The binder covers a surface of a Campylobacterota peptidyl-prolyl cis-trans isomerase made up of an exposed strand, the side chains beside it and neighbouring loops.

Target sequence: MAIQDNNVVGIEYTVKDAKTGEVIDSNVGQKPLRFITGKGQIIPGLESKIKEMNVGENADVLVQAEEAYGQKDENAVQTLPREQFQGIDLQEGMTLYGQGENGETVQVTVKSFNDNEVTIDFNHPLAGKDLMFTVAIKEVREATPEEVMTGQVQEEEHCGSGSCGCSH

Starting binder, a 72-residue minibinder: QKYKFYSEEEFLKIMKEYFRRNYRKLKGKEIFKKKKITKRDFIRFLNFNGFPIFSSEFIDKLFKYILSLRNQ

Structure prediction before any mutation:
Amino acid sequence: MAIQDNNVVGIEYTVKDAKTGEVIDSNVGQKPLRFITGKGQIIPGLESKIKEMNVGENADVLVQAEEAYGQKDENAVQTLPREQFQGIDLQEGMTLYGQGENGETVQVTVKSFNDNEVTIDFNHPLAGKDLMFTVAIKEVREATPEEVMTGQVQEEEHCGSGSCGCSH
Amino acid sequence: QKYKFYSEEEFLKIMKEYFRRNYRKLKGKEIFKKKKITKRDFIRFLNFNGFPIFSSEFIDKLFKYILSLRNQ
Repeated sequence: MAIQDNNVVGIEYTVKDAKTGEVIDSNVGQKPLRFITGKGQIIPGLESKIKEMNVGENADVLVQAEEAYGQKDENAVQTLPREQFQGIDLQEGMTLYGQGENGETVQVTVKSFNDNEVTIDFNHPLAGKDLMFTVAIKEVREATPEEVMTGQVQEEEHCGSGSCGCSH
Repeated sequence: QKYKFYSEEEFLKIMKEYFRRNYRKLKGKEIFKKKKITKRDFIRFLNFNGFPIFSSEFIDKLFKYILSLRNQ
């Protein structure tokens, strides 16, 4: 079955850092990741390859950083006063969360620090990484009009009336 | 421009309180109107609304909390 835009595709995947082989994420043994094609819901380099595949196919897909989460932006690395990090036992590579005055939320990584200052990397955690995906296509179907409109895949849980043997 | 920074554990508490305080407004959102929501639905909601990418462990804890709010 050829995959077209506005299809719901379910995938099983493992993603690794292509350089180190470190597993970043995997849904193997869990419910497939379902997305709607043509909506930008997954990284473009991966979606392009998936659209060439059929149900039951497996593939290894190398996605270079610029086609994944981008290259690191050196301007997103900033040095801030240590006092903004009071009460935190800092470690290099540590993930922190920042909340701005307007309520905005950012995820940052501690790059380095000393007694006076902390150098923070505001880049996406996967920026600068080439990614190796191992994907298996588990499901392909047309998205419903509601799914296309909302951009959200409806699960097959249609049992709302409480009929025999259906619960929660 | 200025940020207040939190450890992951502290920020989880903040996110739980945010959802608890705003749950009534959130019930009106299409994703929360479903009879069941999945963890993936929740992750997509977070991404759509501009929240950062959280670790798997963080998401698991927050999602379990959200489900507990729905069951009350």

The binder's first strand pairs with the target backbone at Y97 and Q99, with binder Y3 and F5 lying against the target alongside. Binder F11, P52 and F54 gather around target Y97. All structures and binding effects here are computed, not measured.

## Round 1: K36E

Bearing K36E, the binder is predicted to bind about as strongly as before. Neither side chain makes steady target contact from this loop, which may explain why reversing the charge matters little. The substitution is not kept.

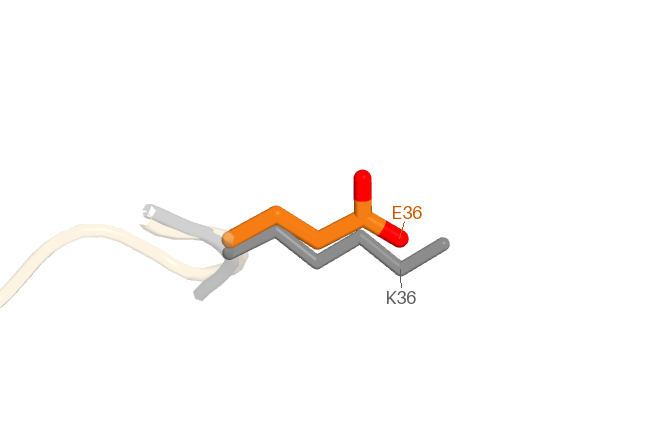
Binder K36E is shown with the old side chain gray and the new one orange, and no target residue, otherwise blue, is near enough to draw. These views use one predicted model apiece and draw its polar contacts as dashes; the description keeps to bonds found in a majority of the models.

## Round 2: F11L and F54L

Our model estimates that F11L with F54L greatly diminishes binding. Both phenylalanines rest on target Y97, and F11 also meets target T105. Smaller leucines may cover that ring poorly, but the variant has no reliable pose to confirm this. Both are dropped.

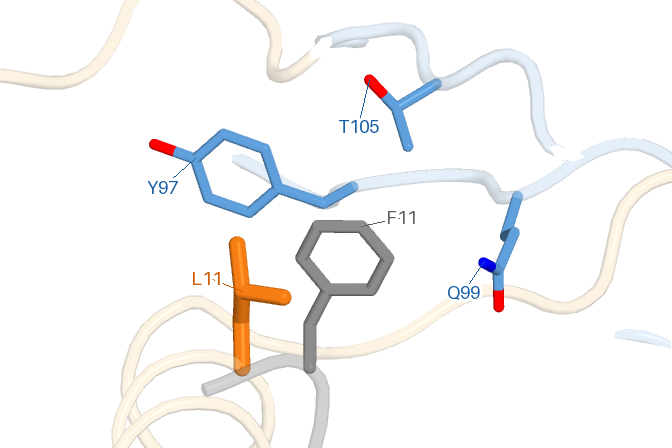
Binder F11L is shown with target Y97, Q99 and T105.

## Round 3: K39R

The K39R variant shows essentially unchanged predicted binding. This second-helix position keeps its positive charge, and neither residue engages the target steadily. Lysine stays.

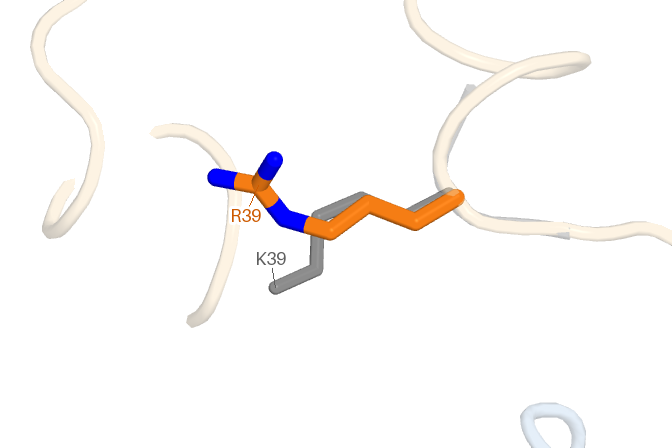
Binder K39R is shown with no target residue in range.

## Round 4: K2H and Y3H

For the K2H and Y3H variant, predicted affinity falls. Binder K2 only grazes the target, whereas Y3 lies across target G98 to G100, E104, V106 and F122. Losing tyrosine is the likelier cause, though the changes come together and their pose is uncertain. Neither is kept.

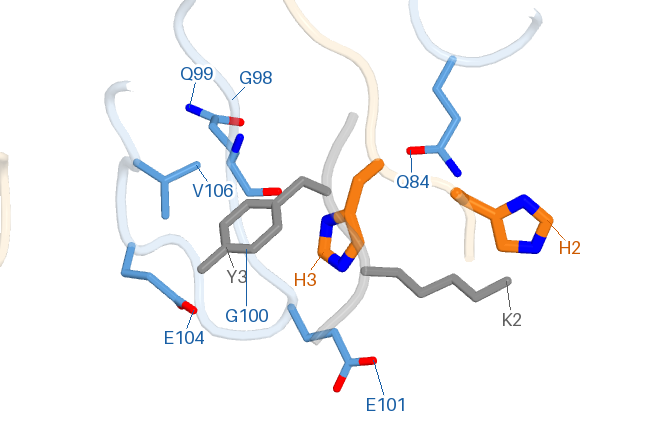
Binder K2H and Y3H are shown with target Q84, G98 to E101, E104 and V106.

## Round 5: K2F

With K2F, the binder is expected to bind with similar strength. The new ring settles against target Q84, which lysine only brushes, but this peripheral contact appears to add little. It is not adopted.

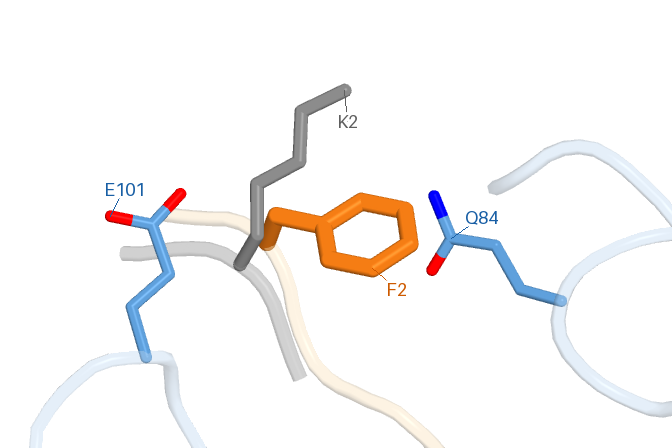
Binder K2F is shown with target Q84 and E101.

## Round 6: K36E and F51Y

Our model estimates that K36E with F51Y boosts binding. Binder E36 still has no steady partner, while Y51, in a loop, just reaches target T105. Elsewhere, binder R40 gains a hydrogen bond to target Y13. K36E alone was neutral, which points to F51Y or the combination, though such light contact hardly explains the gain. Both are carried forward.

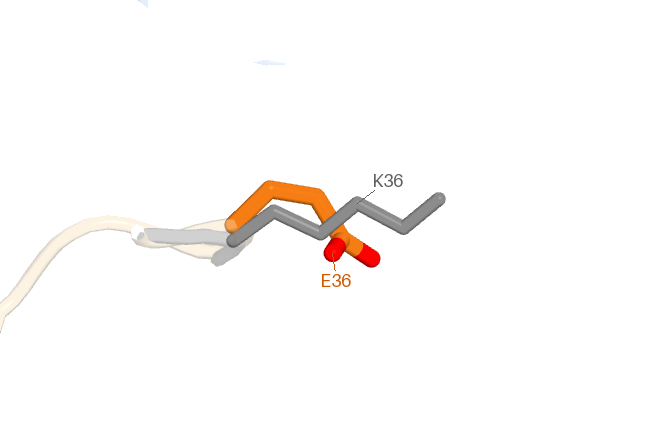
Binder K36E is shown with no target residue nearby.

## Round 7: R40F

The R40F variant shows better predicted binding. From the second helix, arginine forms a salt bridge with target D25 and hydrogen bonds to target Y13 and the S26 backbone. Phenylalanine instead lies against target L33, F35 and Q41, and binder K34 and R44 gain contacts too. Burying a ring on this largely nonpolar patch plausibly pays more than polar bonds that compete with water. F40 is kept.

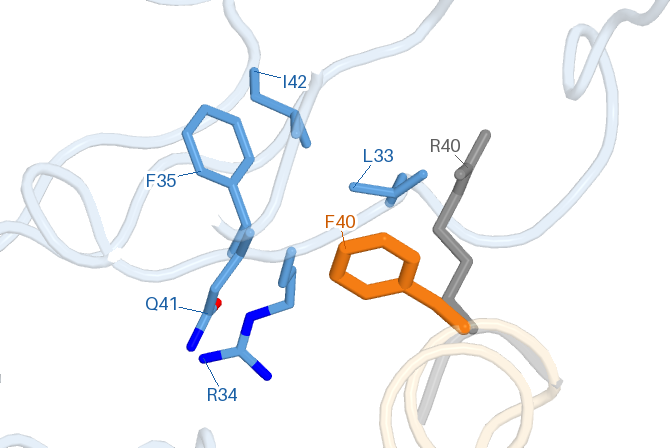
Binder R40F is shown with target L33, R34, F35, Q41 and I42.

## Round 8: K4E and I53L

For the K4E and I53L variant, predicted affinity stays level with the best design so far. Binder position 4 bonds to target Q99 through its backbone, which either residue can do. Leucine at loop position 53 meets target Y69 and H124 just as isoleucine does. Neither is retained.

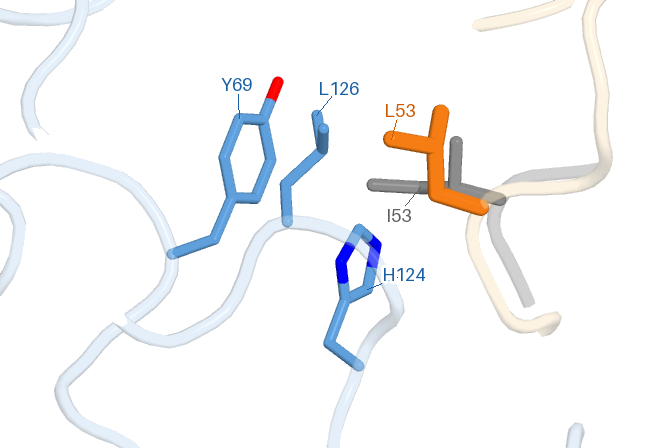
Binder I53L is shown with target Y69, H124 and L126.

## Round 9: K39R and I53Y

Bearing K39R and I53Y, the binder is predicted to bind more strongly. Binder R39 now forms a salt bridge with target D25. The larger Y53 leaves target Y69, spreads over target H124, P125 and L126, and bonds through its backbone to target Q107. Either change could contribute, since K39R was neutral only in an earlier design. Both go forward.

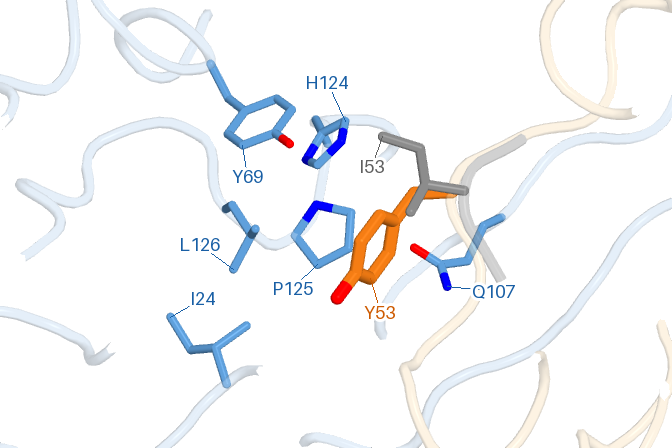
Binder I53Y is shown with target Y69, Q107 and H124 to L126.

## Round 10: F40R and Y53I

Our model estimates that F40R with Y53I sharply diminishes binding. Arginine gives up the packing on target L33, F35, Q41 and I42 without finding a steady partner. Isoleucine keeps the backbone bond to target Q107 but loses target H124 to L126. The joint loss fits a role for both rings, which stay.

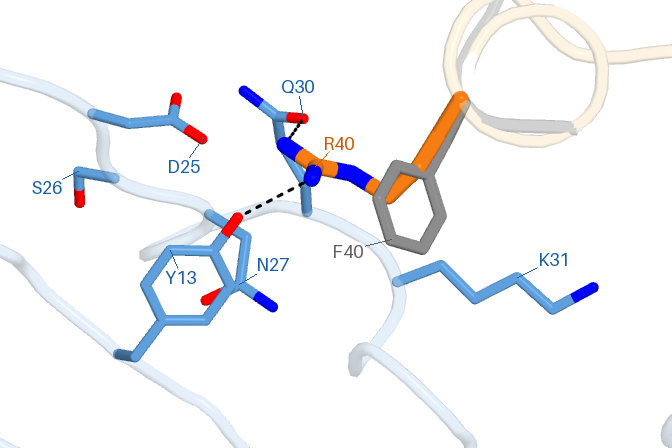
Binder F40R is shown with target Y13, D25, S26, N27, Q30 and K31.

## Round 11: K2F and E30P

The K2F and E30P variant shows little change in modelled binding. Binder F2 again meets target Q84, while proline in the binder's loop gives up target T150 and most of the contact with Q152. These contacts seem minor, and the pair is set aside.

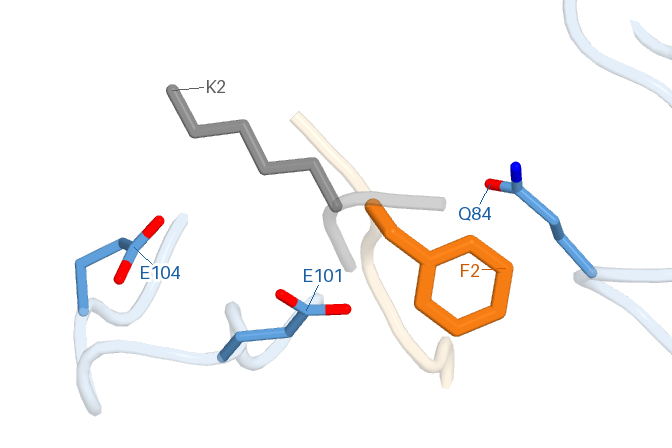
Binder K2F is shown with target Q84, E101 and E104.

## Round 12: I31V and R39K

For the I31V and R39K variant, computed affinity holds roughly level. The shorter valine, in a binder loop, only grazes target Q152, and lysine loses the salt bridge to target D25. That bridge therefore looks dispensable, suggesting that Y53 supplied more of the gain in round 9. Neither substitution is kept.

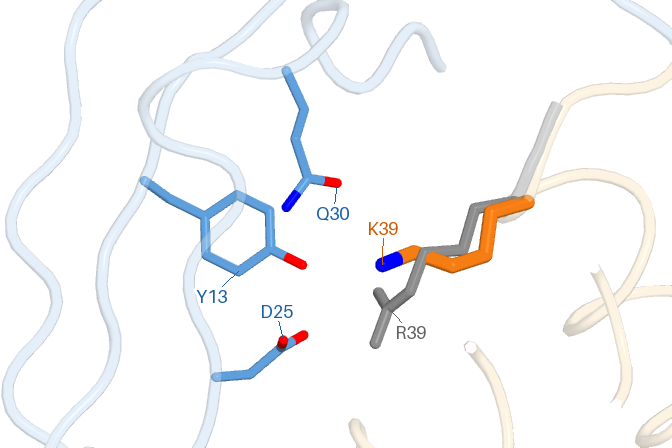
Binder R39K is shown with target Y13, D25 and Q30.

## Round 13: S56K

Bearing S56K, the binder is expected to bind about equally well. Serine in the third helix hydrogen-bonds to target D25, whereas lysine only brushes D25 and S26, forming no salt bridge despite its charge. Binder F58 gains contact with target Y97, perhaps compensating. Serine stays.

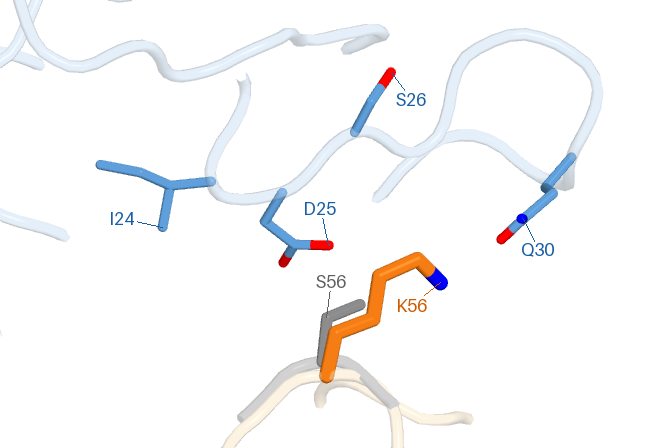
Binder S56K is shown with target I24, D25, S26 and Q30.

## Round 14: F5H and I31D

Our model estimates that F5H with I31D greatly weakens binding. Binder F5 sits among hydrophobic target residues L80, F85, V108 and I120, and of these histidine retains only F85. Binder D31 trades packing on target Q152 for a hydrogen bond. A smaller, more polar ring in that pocket is the likelier problem, although it is not tested alone. Both are dropped.

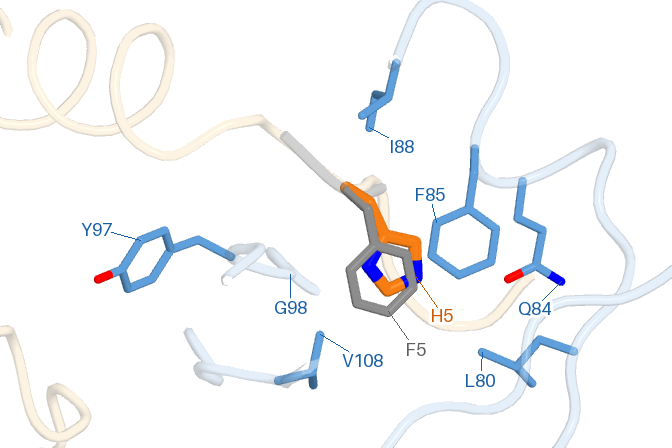
Binder F5H is shown with target L80, Q84, F85, I88, Y97, G98 and V108.

## Round 15: F11L and I14L

The F11L and I14L variant shows poorer predicted binding. In the first helix, L11 still touches target Y97 but loses Q99 and T105, while L14 loses a faint contact with target Q99. Together with round 2, this suggests that position 11 needs the broader ring. Neither is kept.

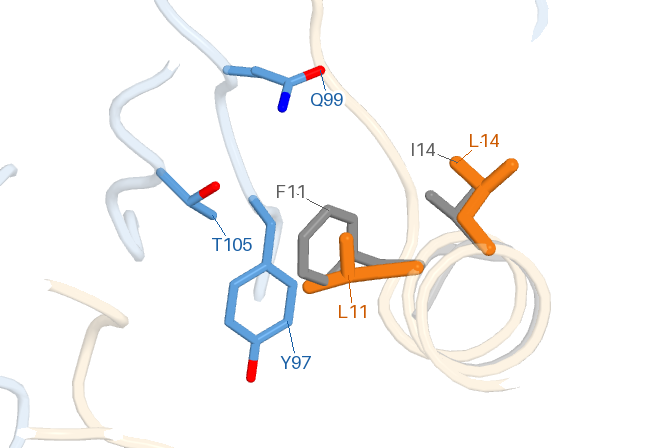
Binder F11L and I14L are shown with target Y97, Q99 and T105.

## Round 16: F63L

For the F63L variant, predicted affinity stays level. Neither side chain makes steady target contact from the third helix. Binder Y53 loses target L126 and binder S56 loses its bond to target D25, at no evident cost. Phenylalanine stays.

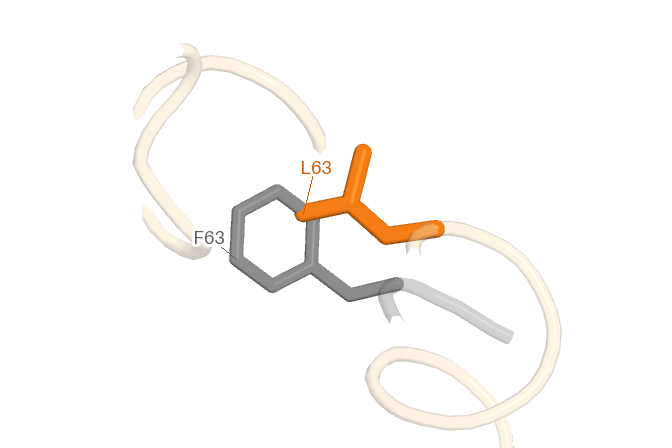
Binder F63L is shown with no target residue close by.

## Round 17: K2F

Bearing K2F, the best design so far is predicted to bind with much the same strength. As in rounds 5 and 11, the ring rests on target Q84 without apparent benefit, and it is not kept.

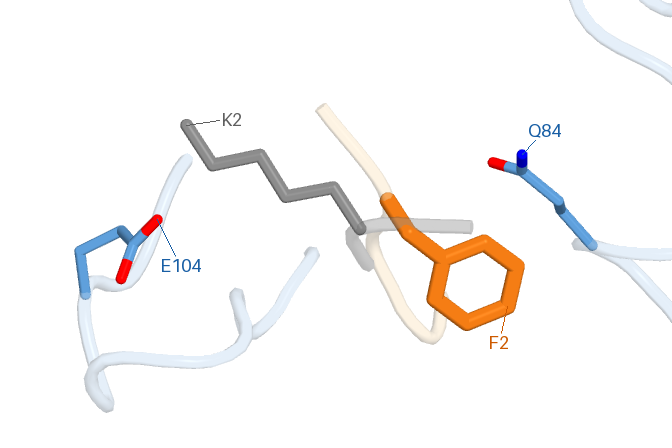
Binder K2F is shown with target Q84 and E104.

## Round 18: Q1K and P52Y

Our model estimates that Q1K with P52Y severely diminishes binding. Binder position 1 has no steady contact either way. Proline nestles against target Y97 and T105 to Q107, and tyrosine loses all of this. The site probably suits a compact residue that also constrains the loop. Both are discarded.

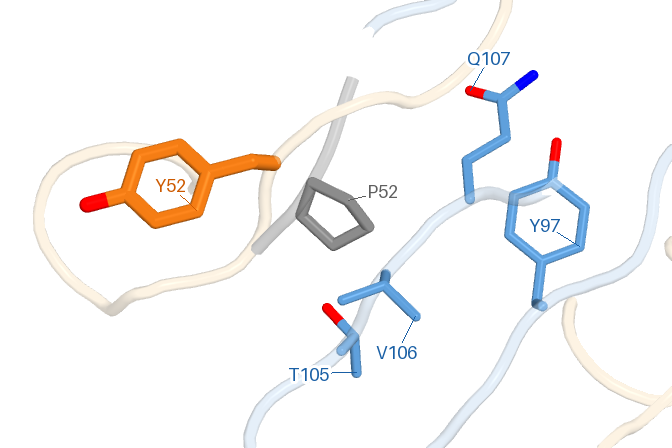
Binder P52Y is shown with target Y97, T105, V106 and Q107.

## Round 19: Y3N and Y53M

The Y3N and Y53M variant shows much poorer predicted binding. Asparagine only skims target Q84 and Q99, losing tyrosine's broad footprint, and binder K4 loses its backbone bond to target Q99. Methionine keeps target H124, L126 and the Q107 bond. The damage thus seems to centre on the binder's strand, though Y53M may contribute. Neither is kept.

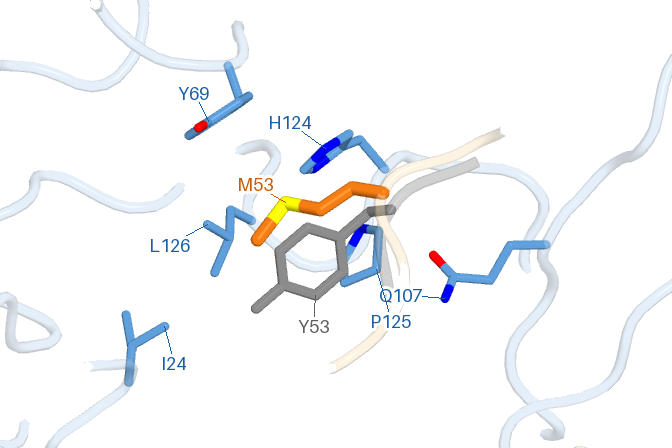
Binder Y53M is shown with target Y69, Q107 and H124 to L126.

## The resulting design

The best design overall comes from round 9 and carries K36E, K39R, R40F, F51Y and I53Y. It is predicted to bind far better than the start, with a confidently modelled interface.

Final sequence: QKYKFYSEEEFLKIMKEYFRRNYRKLKGKEIFKKKEITRFDFIRFLNFNGYPYFSSEFIDKLFKYILSLRNQ

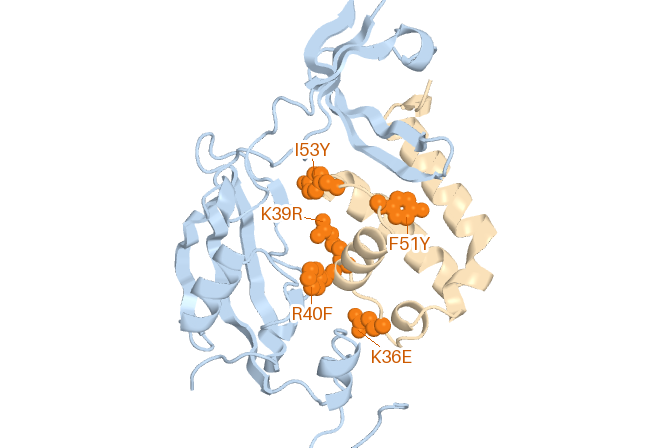
The final complex is shown with the target pale blue, the binder pale orange and the substituted side chains as orange spheres.

## What this target wants

The predictions favor a binder strand paired with target Y97 and Q99, with tyrosine at binder position 3 and phenylalanine at 5 filling the hydrophobic pocket. Around target Y97, they favor phenylalanine at 11, compact proline at 52 and, less certainly, phenylalanine at 54. Most of this evidence comes from paired substitutions.

The clearest single gain is phenylalanine at binder position 40, against target L33 and F35. Tyrosine at 53, over target H124 to L126, also appears useful, and tyrosine at 51 may help. Binder positions 2, 4, 36, 39, 56 and 63 tolerate the changes tried, and polar bonds to target D25 look optional. The predictions argue against smaller or more polar replacements for the anchoring rings, a return to arginine at 40, and a bulky residue in place of binder P52.